# Nanobody mutations at the interface with a Mycolicibacterium DUF3060 protein

The target is a DUF3060 domain-containing protein from Mycolicibacterium.

Target sequence: MAAAGVIALPLALTVGMPGAAAKNGDTHVTGQGIEQTLDCNNSTLFVNGTDIHVNALGTCWAVTVQGSSNVVVADNVINDITVYGYDQTVFYKNGDPLLVDRGRELQMTNQIARVPA

Starting nanobody, numbered sequentially along its chain: EVQLQASGGGLVQAGGSLRLSCAASRSYSRILLNGWYRQAPGKQRELVASITSNDEKLYPDSVKGRFAISRDNAENTVYLQMNSLKPEDTAVYYCNTKISGRGNFWGQGTQVTVSS

Predicted starting complex, target first:
């Protein structure tokens, strides 16, 4: 008979942690003076360069920014936002990511801020 | 060479309003970001409002619904309308403009003091 045991629920209850679901690869924006709108699609967004402006739609697993004077505006970030370098700006509208500013001794130059929709 | 002049601060009672202005000495092409930040004594500077090159306006929870940023390109001026002011809004307010290929520029601060 339905020995499946409707597996019961326990599994469903146990796996109710969507945040463990999936990082979906990497998305890279590299260069100078680029302005781009993209769908993160659960990937990690890497921005490497200078004067890049990324409008990151959907959900990013994480955001990592390197270089200088880059701007990222992200809809939703799950795991972390990590910033290296100088004069970087990352705004995020949703999520509770770990915020890591590796230019901490230059705190007045990098900005990471939550800006709800 | 980029010069920003912030003005409009002052003393106001709680519940009141102020309008800050940030005038640039000339027009600039390729502005990536305009913003307003504030710093109270003993605290870190924090974002208050920002407007992107594609006119998206962004606010942290602490001021959303009370403050409004706007930009007048004909006057090379960015404004911050502050309504329903609270004592915790007391700070020096700084404007900031990030220009592609030129860097990141800050105005001199303007003091806002909100009495209870």
């Amino acid at each position: 008979m339905a020995a499946a045991g409707v597996i019961a629920l326990p599994l469903a209850l146990t796996v109710g942690m969507p945040g463990a679901a999936a990082k979906n690869g990497d998305t890279h924006v590299t260069g100078q003076g680029i302005e781009q709108t993209l769908d993160c699609n659960n990937s990690t967004l890497f921005v490497n360069g200078t004067d890049i402006h990324v409008n990151a739609l959907g959900t990013c697993w994480a955001v990592t920014v390197q270089g200088s004077s880059n701007v990222v505006v992200a809809d939703n970030v799950i795991n972390d936002i990590t910033v290296y370098g100088y004069d970087q700006t990352v705004f995020y509208k949703n999520g509770d990511p770990l915020l890591v500013d590796r230019g901490r001794e230059l705190q007045m130059t990098n900005q990471i801020a939550r800006v709800p929709a | 060479e980029v010069q920003l002049q912030a003005s409009g601060g002052g003393l106001v009672q709680a519940g009141g309003s102020l309008r800050l202005s940030c005038a640039a000495s000339r027009s600039y092409s390729r502005i990536l970001l305009n913003g307003w930040y504030r710093q109270a004594p003993g605290k870190q500077r924090e974002l208050v409002a920002s407007i992107t090159s594609n006119d998206e306006k962004l606010y942290p929870d602490s001021v959303k619904g009370r403050f409004a940023i706007s930009r007048d390109n004909a006057e090379n001026t960015v404004y911050l309308q502050m309504n329903s002011l609270k004592p915790e809004d007391t700070a020096v307010y700084y404007c900031n403009t990030k220009i592609s290929g030129r860097g990141n520029f800050w105005g001199q601060g303007t003091q806002v003091t909100v009495s209870s």

All structures here are computed, and every effect on binding is a prediction drawn from them, not a measurement.

(1) The first design introduces L32Q in CDR1 and Y59W in CDR2, and the predicted verdict is a loss. Binder L32 rests against target D51, whereas glutamine hydrogen-bonds to the D51 backbone and leans on target H53. Position 59 only grazes the target with either side chain. Elsewhere, binder L33, S53 and S100 lose contacts with target T89, H53 and D51, respectively, which may outweigh the new bond. The starting sequence remains the working design.

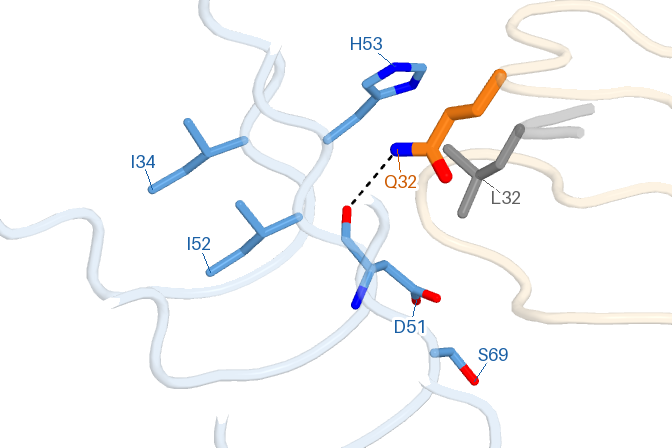
L32Q, with the old side chain in gray, the new one in orange, and target residues including D51, H53 and S69 in blue. Here and below, any dashes link polar atoms that lie close in one sampled model; only those that persist from model to model count as bonds in the text.

(2) For T52V with N54R, both in CDR2, the binding outlook is likely positive. Binder T52 hardly reaches the target, but valine settles against target V73 and F91. Replacing a hydroxyl with a methyl group plausibly suits this nonpolar patch without adding much bulk. Binder N54 skims target H53 and N55, while arginine finds no lasting partner. The contacts point to valine, although neither mutation is tested alone. Both enter the working design.

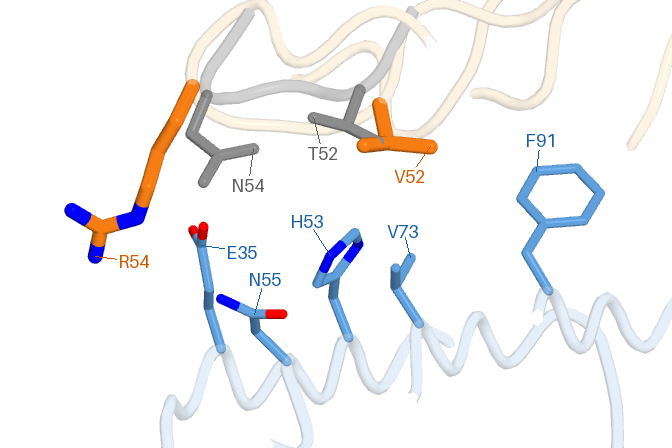
T52V and N54R beside target E35, H53, N55, V73 and F91.

(3) Variant S100A, in CDR3, shows essentially no change in predicted affinity. Alanine lies against target D51 as serine does, suggesting that the hydroxyl is dispensable. Binder S53 loses its hydrogen bonds to target E35 and H53 at no evident cost. The working design keeps S100.

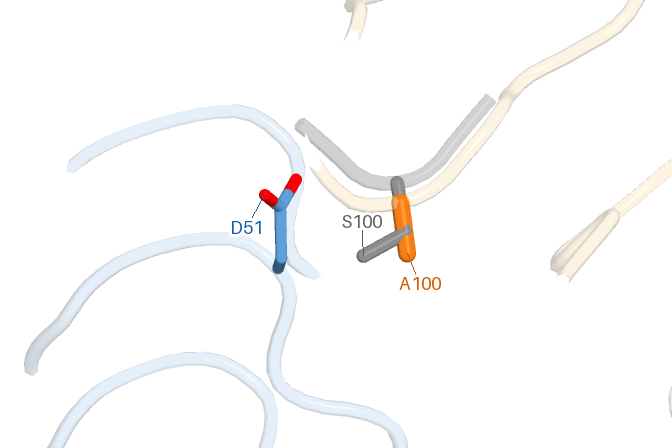
S100A beside target D51.

(4) Modelled in complex with the target, the L33R variant is seemingly a much weaker binder. In CDR1, L33 sits on target V71, T89 and F91, and with arginine the complex has no reliable arrangement. A long, charged side chain is probably costly to bury on this largely nonpolar surface. Leucine stays.

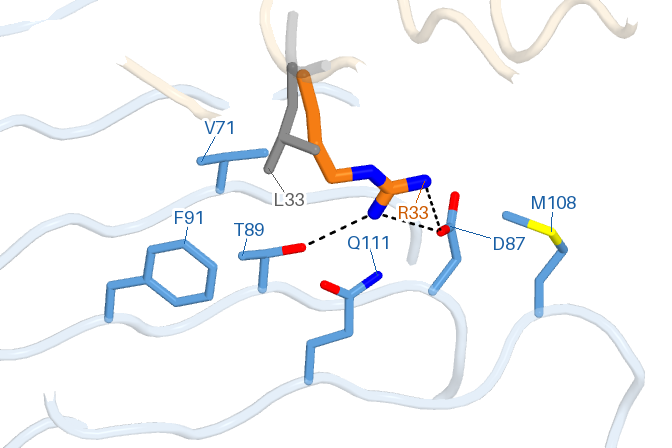
L33R among target residues including V71, D87, T89 and F91.

(5) The combination of Y59R and S100V seems to hurt predicted binding. Arginine, like tyrosine, only brushes target R114, V115 and P116, while valine makes less contact with target D51 than serine does. Binder L32 gains contact with target V71, and binder S53 loses its hydrogen bond to target H53. These small shifts do not clearly explain the loss, and neither mutation is kept.

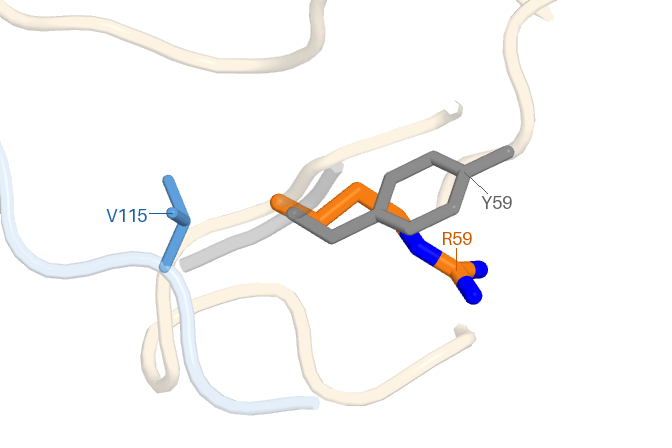
Y59R near target V115.

(6) L33F, V52I and S100G are assessed together, and the predicted verdict is a large loss. Binder L33 and V52 normally share the patch around target V71, V73 and F91, and binder S100 meets target D51. The variant cannot be placed with confidence. Two larger side chains may crowd the patch, and glycine may loosen CDR3, but their effects cannot be separated. The working design is unchanged.

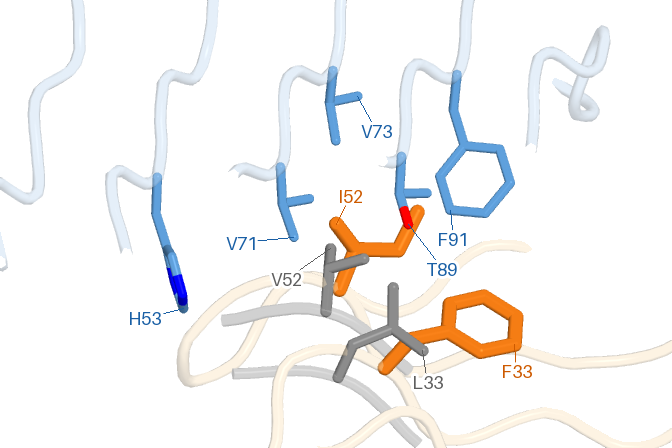
V52I and L33F with target H53, V71, V73, T89 and F91.

(7) For S53I, E56P and L58F, all in CDR2, the binding outlook is likely strongly negative. In the working design, S53 hydrogen-bonds to target E35 and H53, E56 forms a salt bridge with target K93, and L58 covers target V73, F91 and V115. No dependable complex emerges for the variant. Isoleucine and proline cannot reproduce those polar interactions, and phenylalanine may fit poorly in the space leucine fills. All three are dropped.

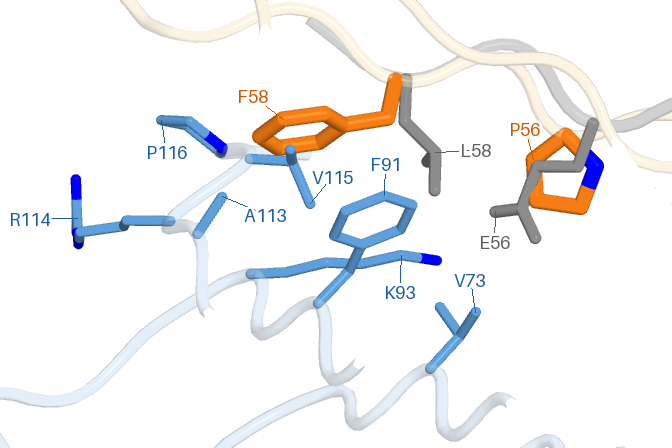
L58F and E56P laid onto the earlier design's pose, near target V73, F91, K93 and V115.

(8) The variant carrying L32K and Y59I shows a large loss in computed affinity. Where leucine simply touches target D51, lysine forms a salt bridge with it and hydrogen-bonds to the backbones of target D51 and S69. Position 59 stays peripheral. Binder S53 loses its hydrogen bonds, but that also happens harmlessly in design 3, so the contacts leave the size of the loss unexplained. Neither mutation is retained.

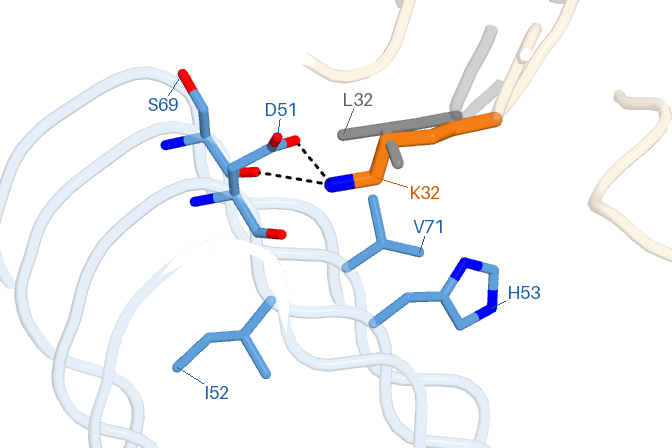
L32K with target D51, H53, S69 and V71.

(9) In the modelled complex, the CDR3 variant N104K is seemingly a far weaker binder. Asparagine lies against target D87 and hydrogen-bonds to it, while lysine makes a salt bridge there and a hydrogen bond to target T89. Meanwhile, binder L33 loses contact with T89, and binder S53 loses its bonds to target E35 and H53. The longer side chain may gain its partners by disturbing the fit elsewhere. The mutation is set aside.

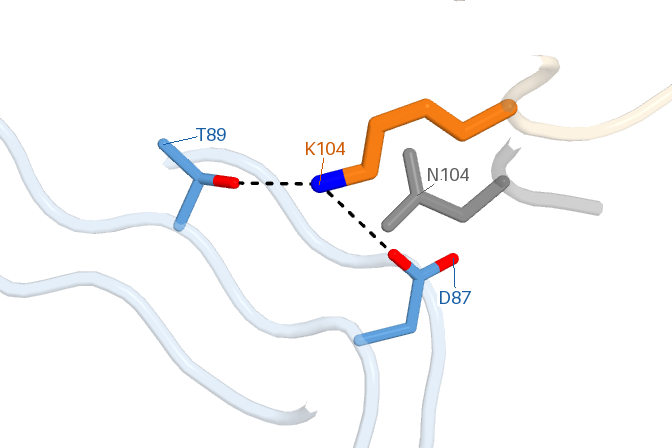
N104K beside target D87 and T89.

(10) Pairing S50R with S53R in CDR2 seems to hurt predicted binding severely. Binder S50 sits against target F91, and binder S53 bonds to target E35 and H53. With two arginines, the nanobody finds no convincing position on the target. These sites probably lack room for so much bulk, even with acidic E35 nearby, though either mutation could be responsible. Both serines stay.

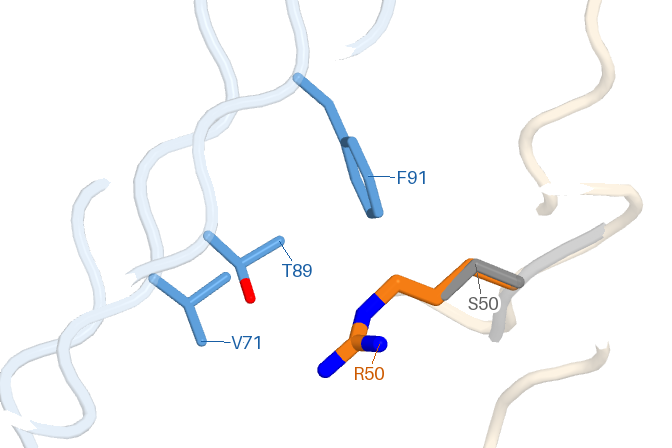
S50R laid onto the earlier design's pose, with target V71, T89 and F91.

(11) L32F and S100N are assessed as a pair, and the computed verdict is a large loss. Both original side chains touch target D51, and the variant's placement is too uncertain to assign new contacts. Larger residues may be hard to accommodate around this target loop. The working design keeps L32 and S100.

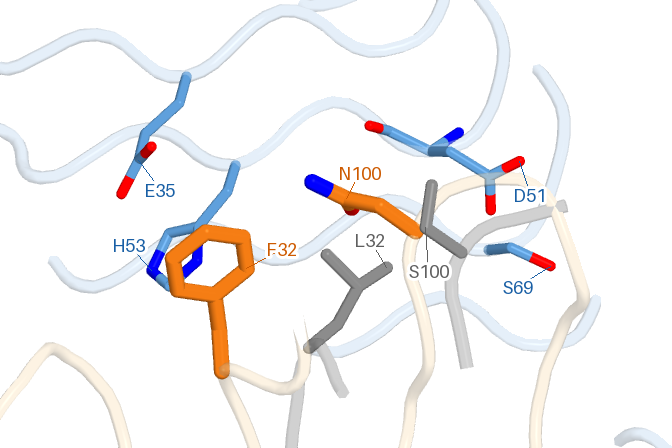
L32F and S100N near target E35, D51, H53 and S69.

(12) For N104S, the binding outlook is likely positive. Asparagine already hydrogen-bonds to target D87, but serine engages it through both side chain and backbone. Binder K98 also gains a salt bridge with D87. Taken with design 9, this suggests that a short polar residue lets CDR3 settle around the aspartate, leaving K98 to supply the charge. N104S joins the working design.

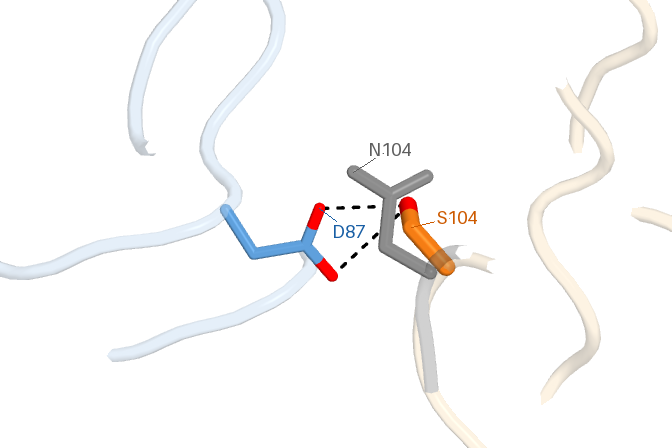
N104S beside target D87.

(13) Variant S100A, now in the presence of S104, shows about the same predicted affinity as the working design. Serine and alanine both make only glancing contact with target D51 here. As in design 3, the hydroxyl appears to contribute little, and the mutation is not carried forward.

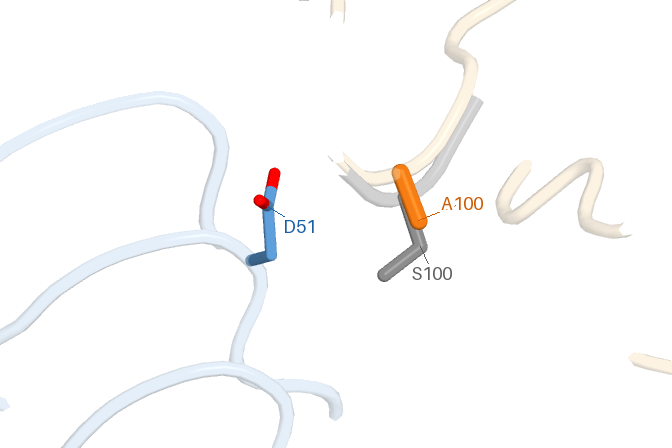
S100A with target D51.

(14) Modelled with the target, the variant combining Y28F and S29P in CDR1 with the reversion R54N is seemingly a stronger binder. Unlike arginine, the restored asparagine rests against target H53. Positions 28 and 29 have no stable target contact before or after, but nearby binder R30 now lies against target G33, hydrogen-bonds to its backbone and forms a salt bridge with target E35. Proline may shape CDR1 so that R30 faces the target, although no mutation can be credited individually. All three enter the working design.

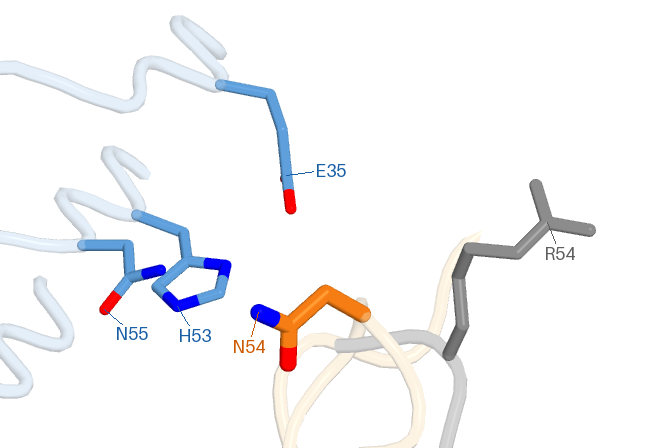
R54N near target E35, H53 and N55.

(15) Combining V52L in CDR2 with K98L in CDR3 seems to hurt predicted binding greatly. Binder V52 now touches target H53 and F91. Binder K98 runs across target S69 and V71 and holds target D87 through a salt bridge and a hydrogen bond to its backbone. The variant yields no trustworthy complex. Leucine cannot replace the lysine's charged tip, and it may be too large at position 52. Both mutations are discarded.

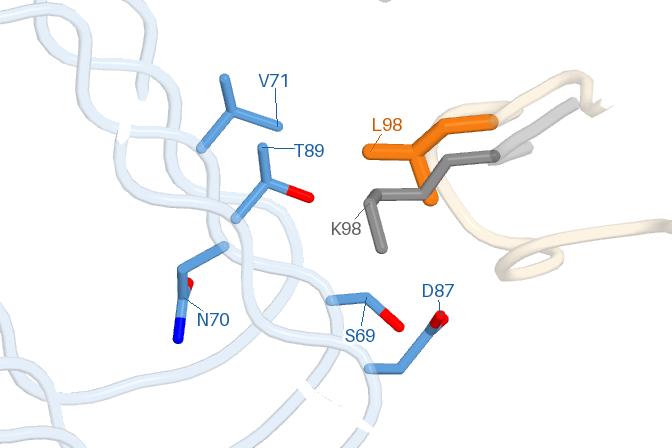
K98L with target S69, N70, V71, D87 and T89.

(16) N54K, L58P and I99A are assessed together, and the predicted verdict is a large loss. Lysine gives up the contact with target H53, and proline keeps target F91 and V115 but no longer reaches V73. CDR3 position 99 remains marginal. Binder R30 and S100 also stop packing against target G33 and D51, respectively, and binder S53 loses its bond to target E35. Proline may distort the binder's strand, but its effect is not isolated. The working design stands.

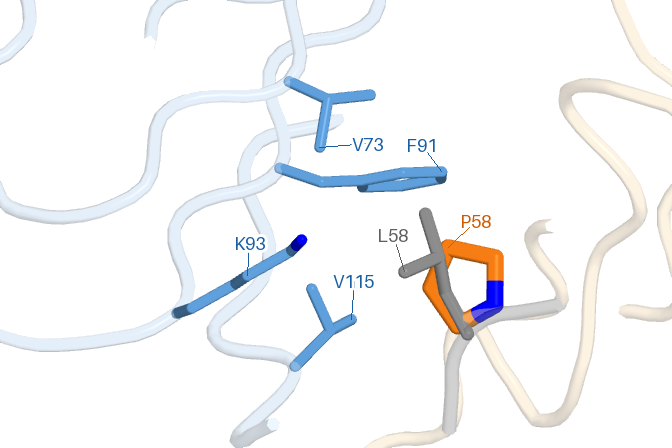
L58P with target V73, F91, K93 and V115.

(17) Variant N54S shows no appreciable change in computed affinity. Asparagine lies against target H53, whereas serine only skims target H53 and E35. That packing therefore appears to matter little, which hints that it is not the main source of the gain in design 14. N54 is retained.

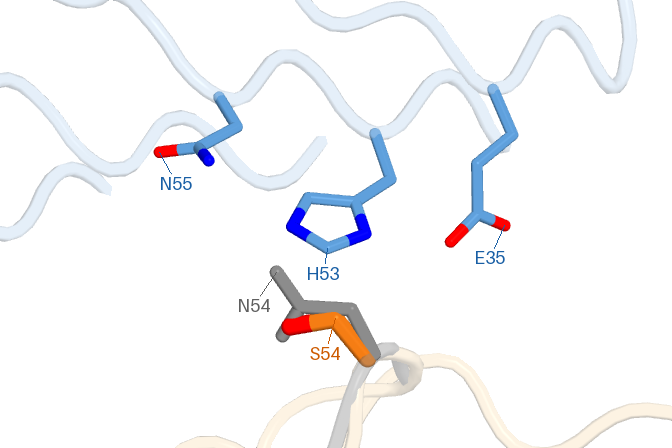
N54S near target E35, H53 and N55.

(18) In the modelled complex, the variant with R30Y and S53A is seemingly a much weaker binder. Binder R30 bonds to the backbones of target G33 and D51 and pairs with target E35, while tyrosine holds no stable contact. Alanine removes the hydroxyl that bonds to target E35 and H53. Because design 3 tolerates losing those serine bonds, the arginine is the likelier cause, though this remains an inference. Neither mutation is kept.

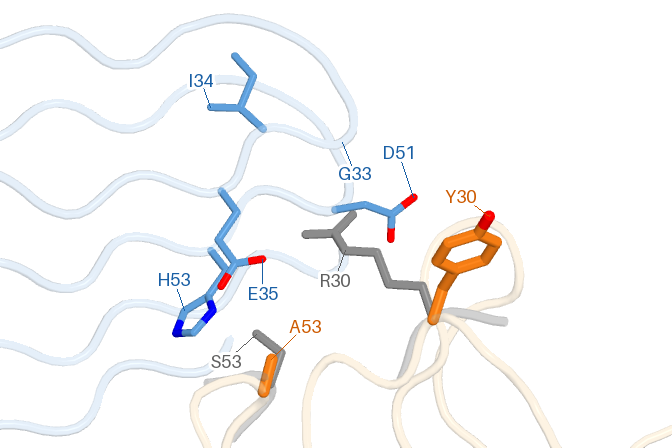
R30Y and S53A with target G33, I34, E35, D51 and H53.

The best design overall is design 14, which differs from the start by Y28F, S29P, T52V and N104S. It is predicted to bind far better than the starting nanobody, and its interface is modelled with confidence.

Final sequence: EVQLQASGGGLVQAGGSLRLSCAASRSFPRILLNGWYRQAPGKQRELVASIVSNDEKLYPDSVKGRFAISRDNAENTVYLQMNSLKPEDTAVYYCNTKISGRGSFWGQGTQVTVSS

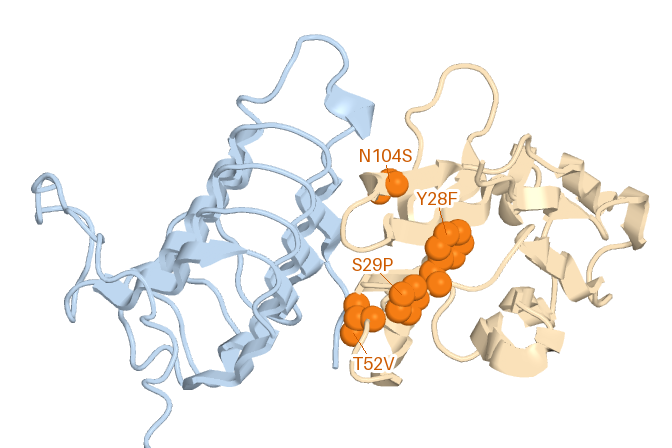
The whole final complex, with the target in pale blue, the binder in pale orange and side chains that differ from the start as orange spheres.

The predictions favor a binder that covers the target's largely nonpolar strand surface, formed by V71, V73, T89 and F91, with moderately sized aliphatic side chains. Binder L33, V52 and L58 fill this role, alongside the small S50 and framework L47. Around that center, they favor charges matched to the target: binder R30 with target E35, binder E56 with target K93, and binder K98 with target D87, supported by a short hydrogen-bonding serine at position 104. Binder Y37, D61 and K64 add framework contacts near the target's C-terminus, but their importance is untested. Binder position 54 accepts asparagine or serine, and position 100 accepts serine or alanine.

The predictions disfavor arginine at binder position 33 and lysine at 104. Designs that enlarge positions 33, 50 or 53, go beyond valine in size at 52, place proline at 56 or 58, or replace R30, L32, Y59 or K98 also fare worse, although that evidence comes from combined mutations. A new salt bridge is not sufficient in itself, since those formed by K32 and K104 accompany large predicted losses. The favored designs add polar contacts at the rim while keeping a compact, nonpolar fit at the center.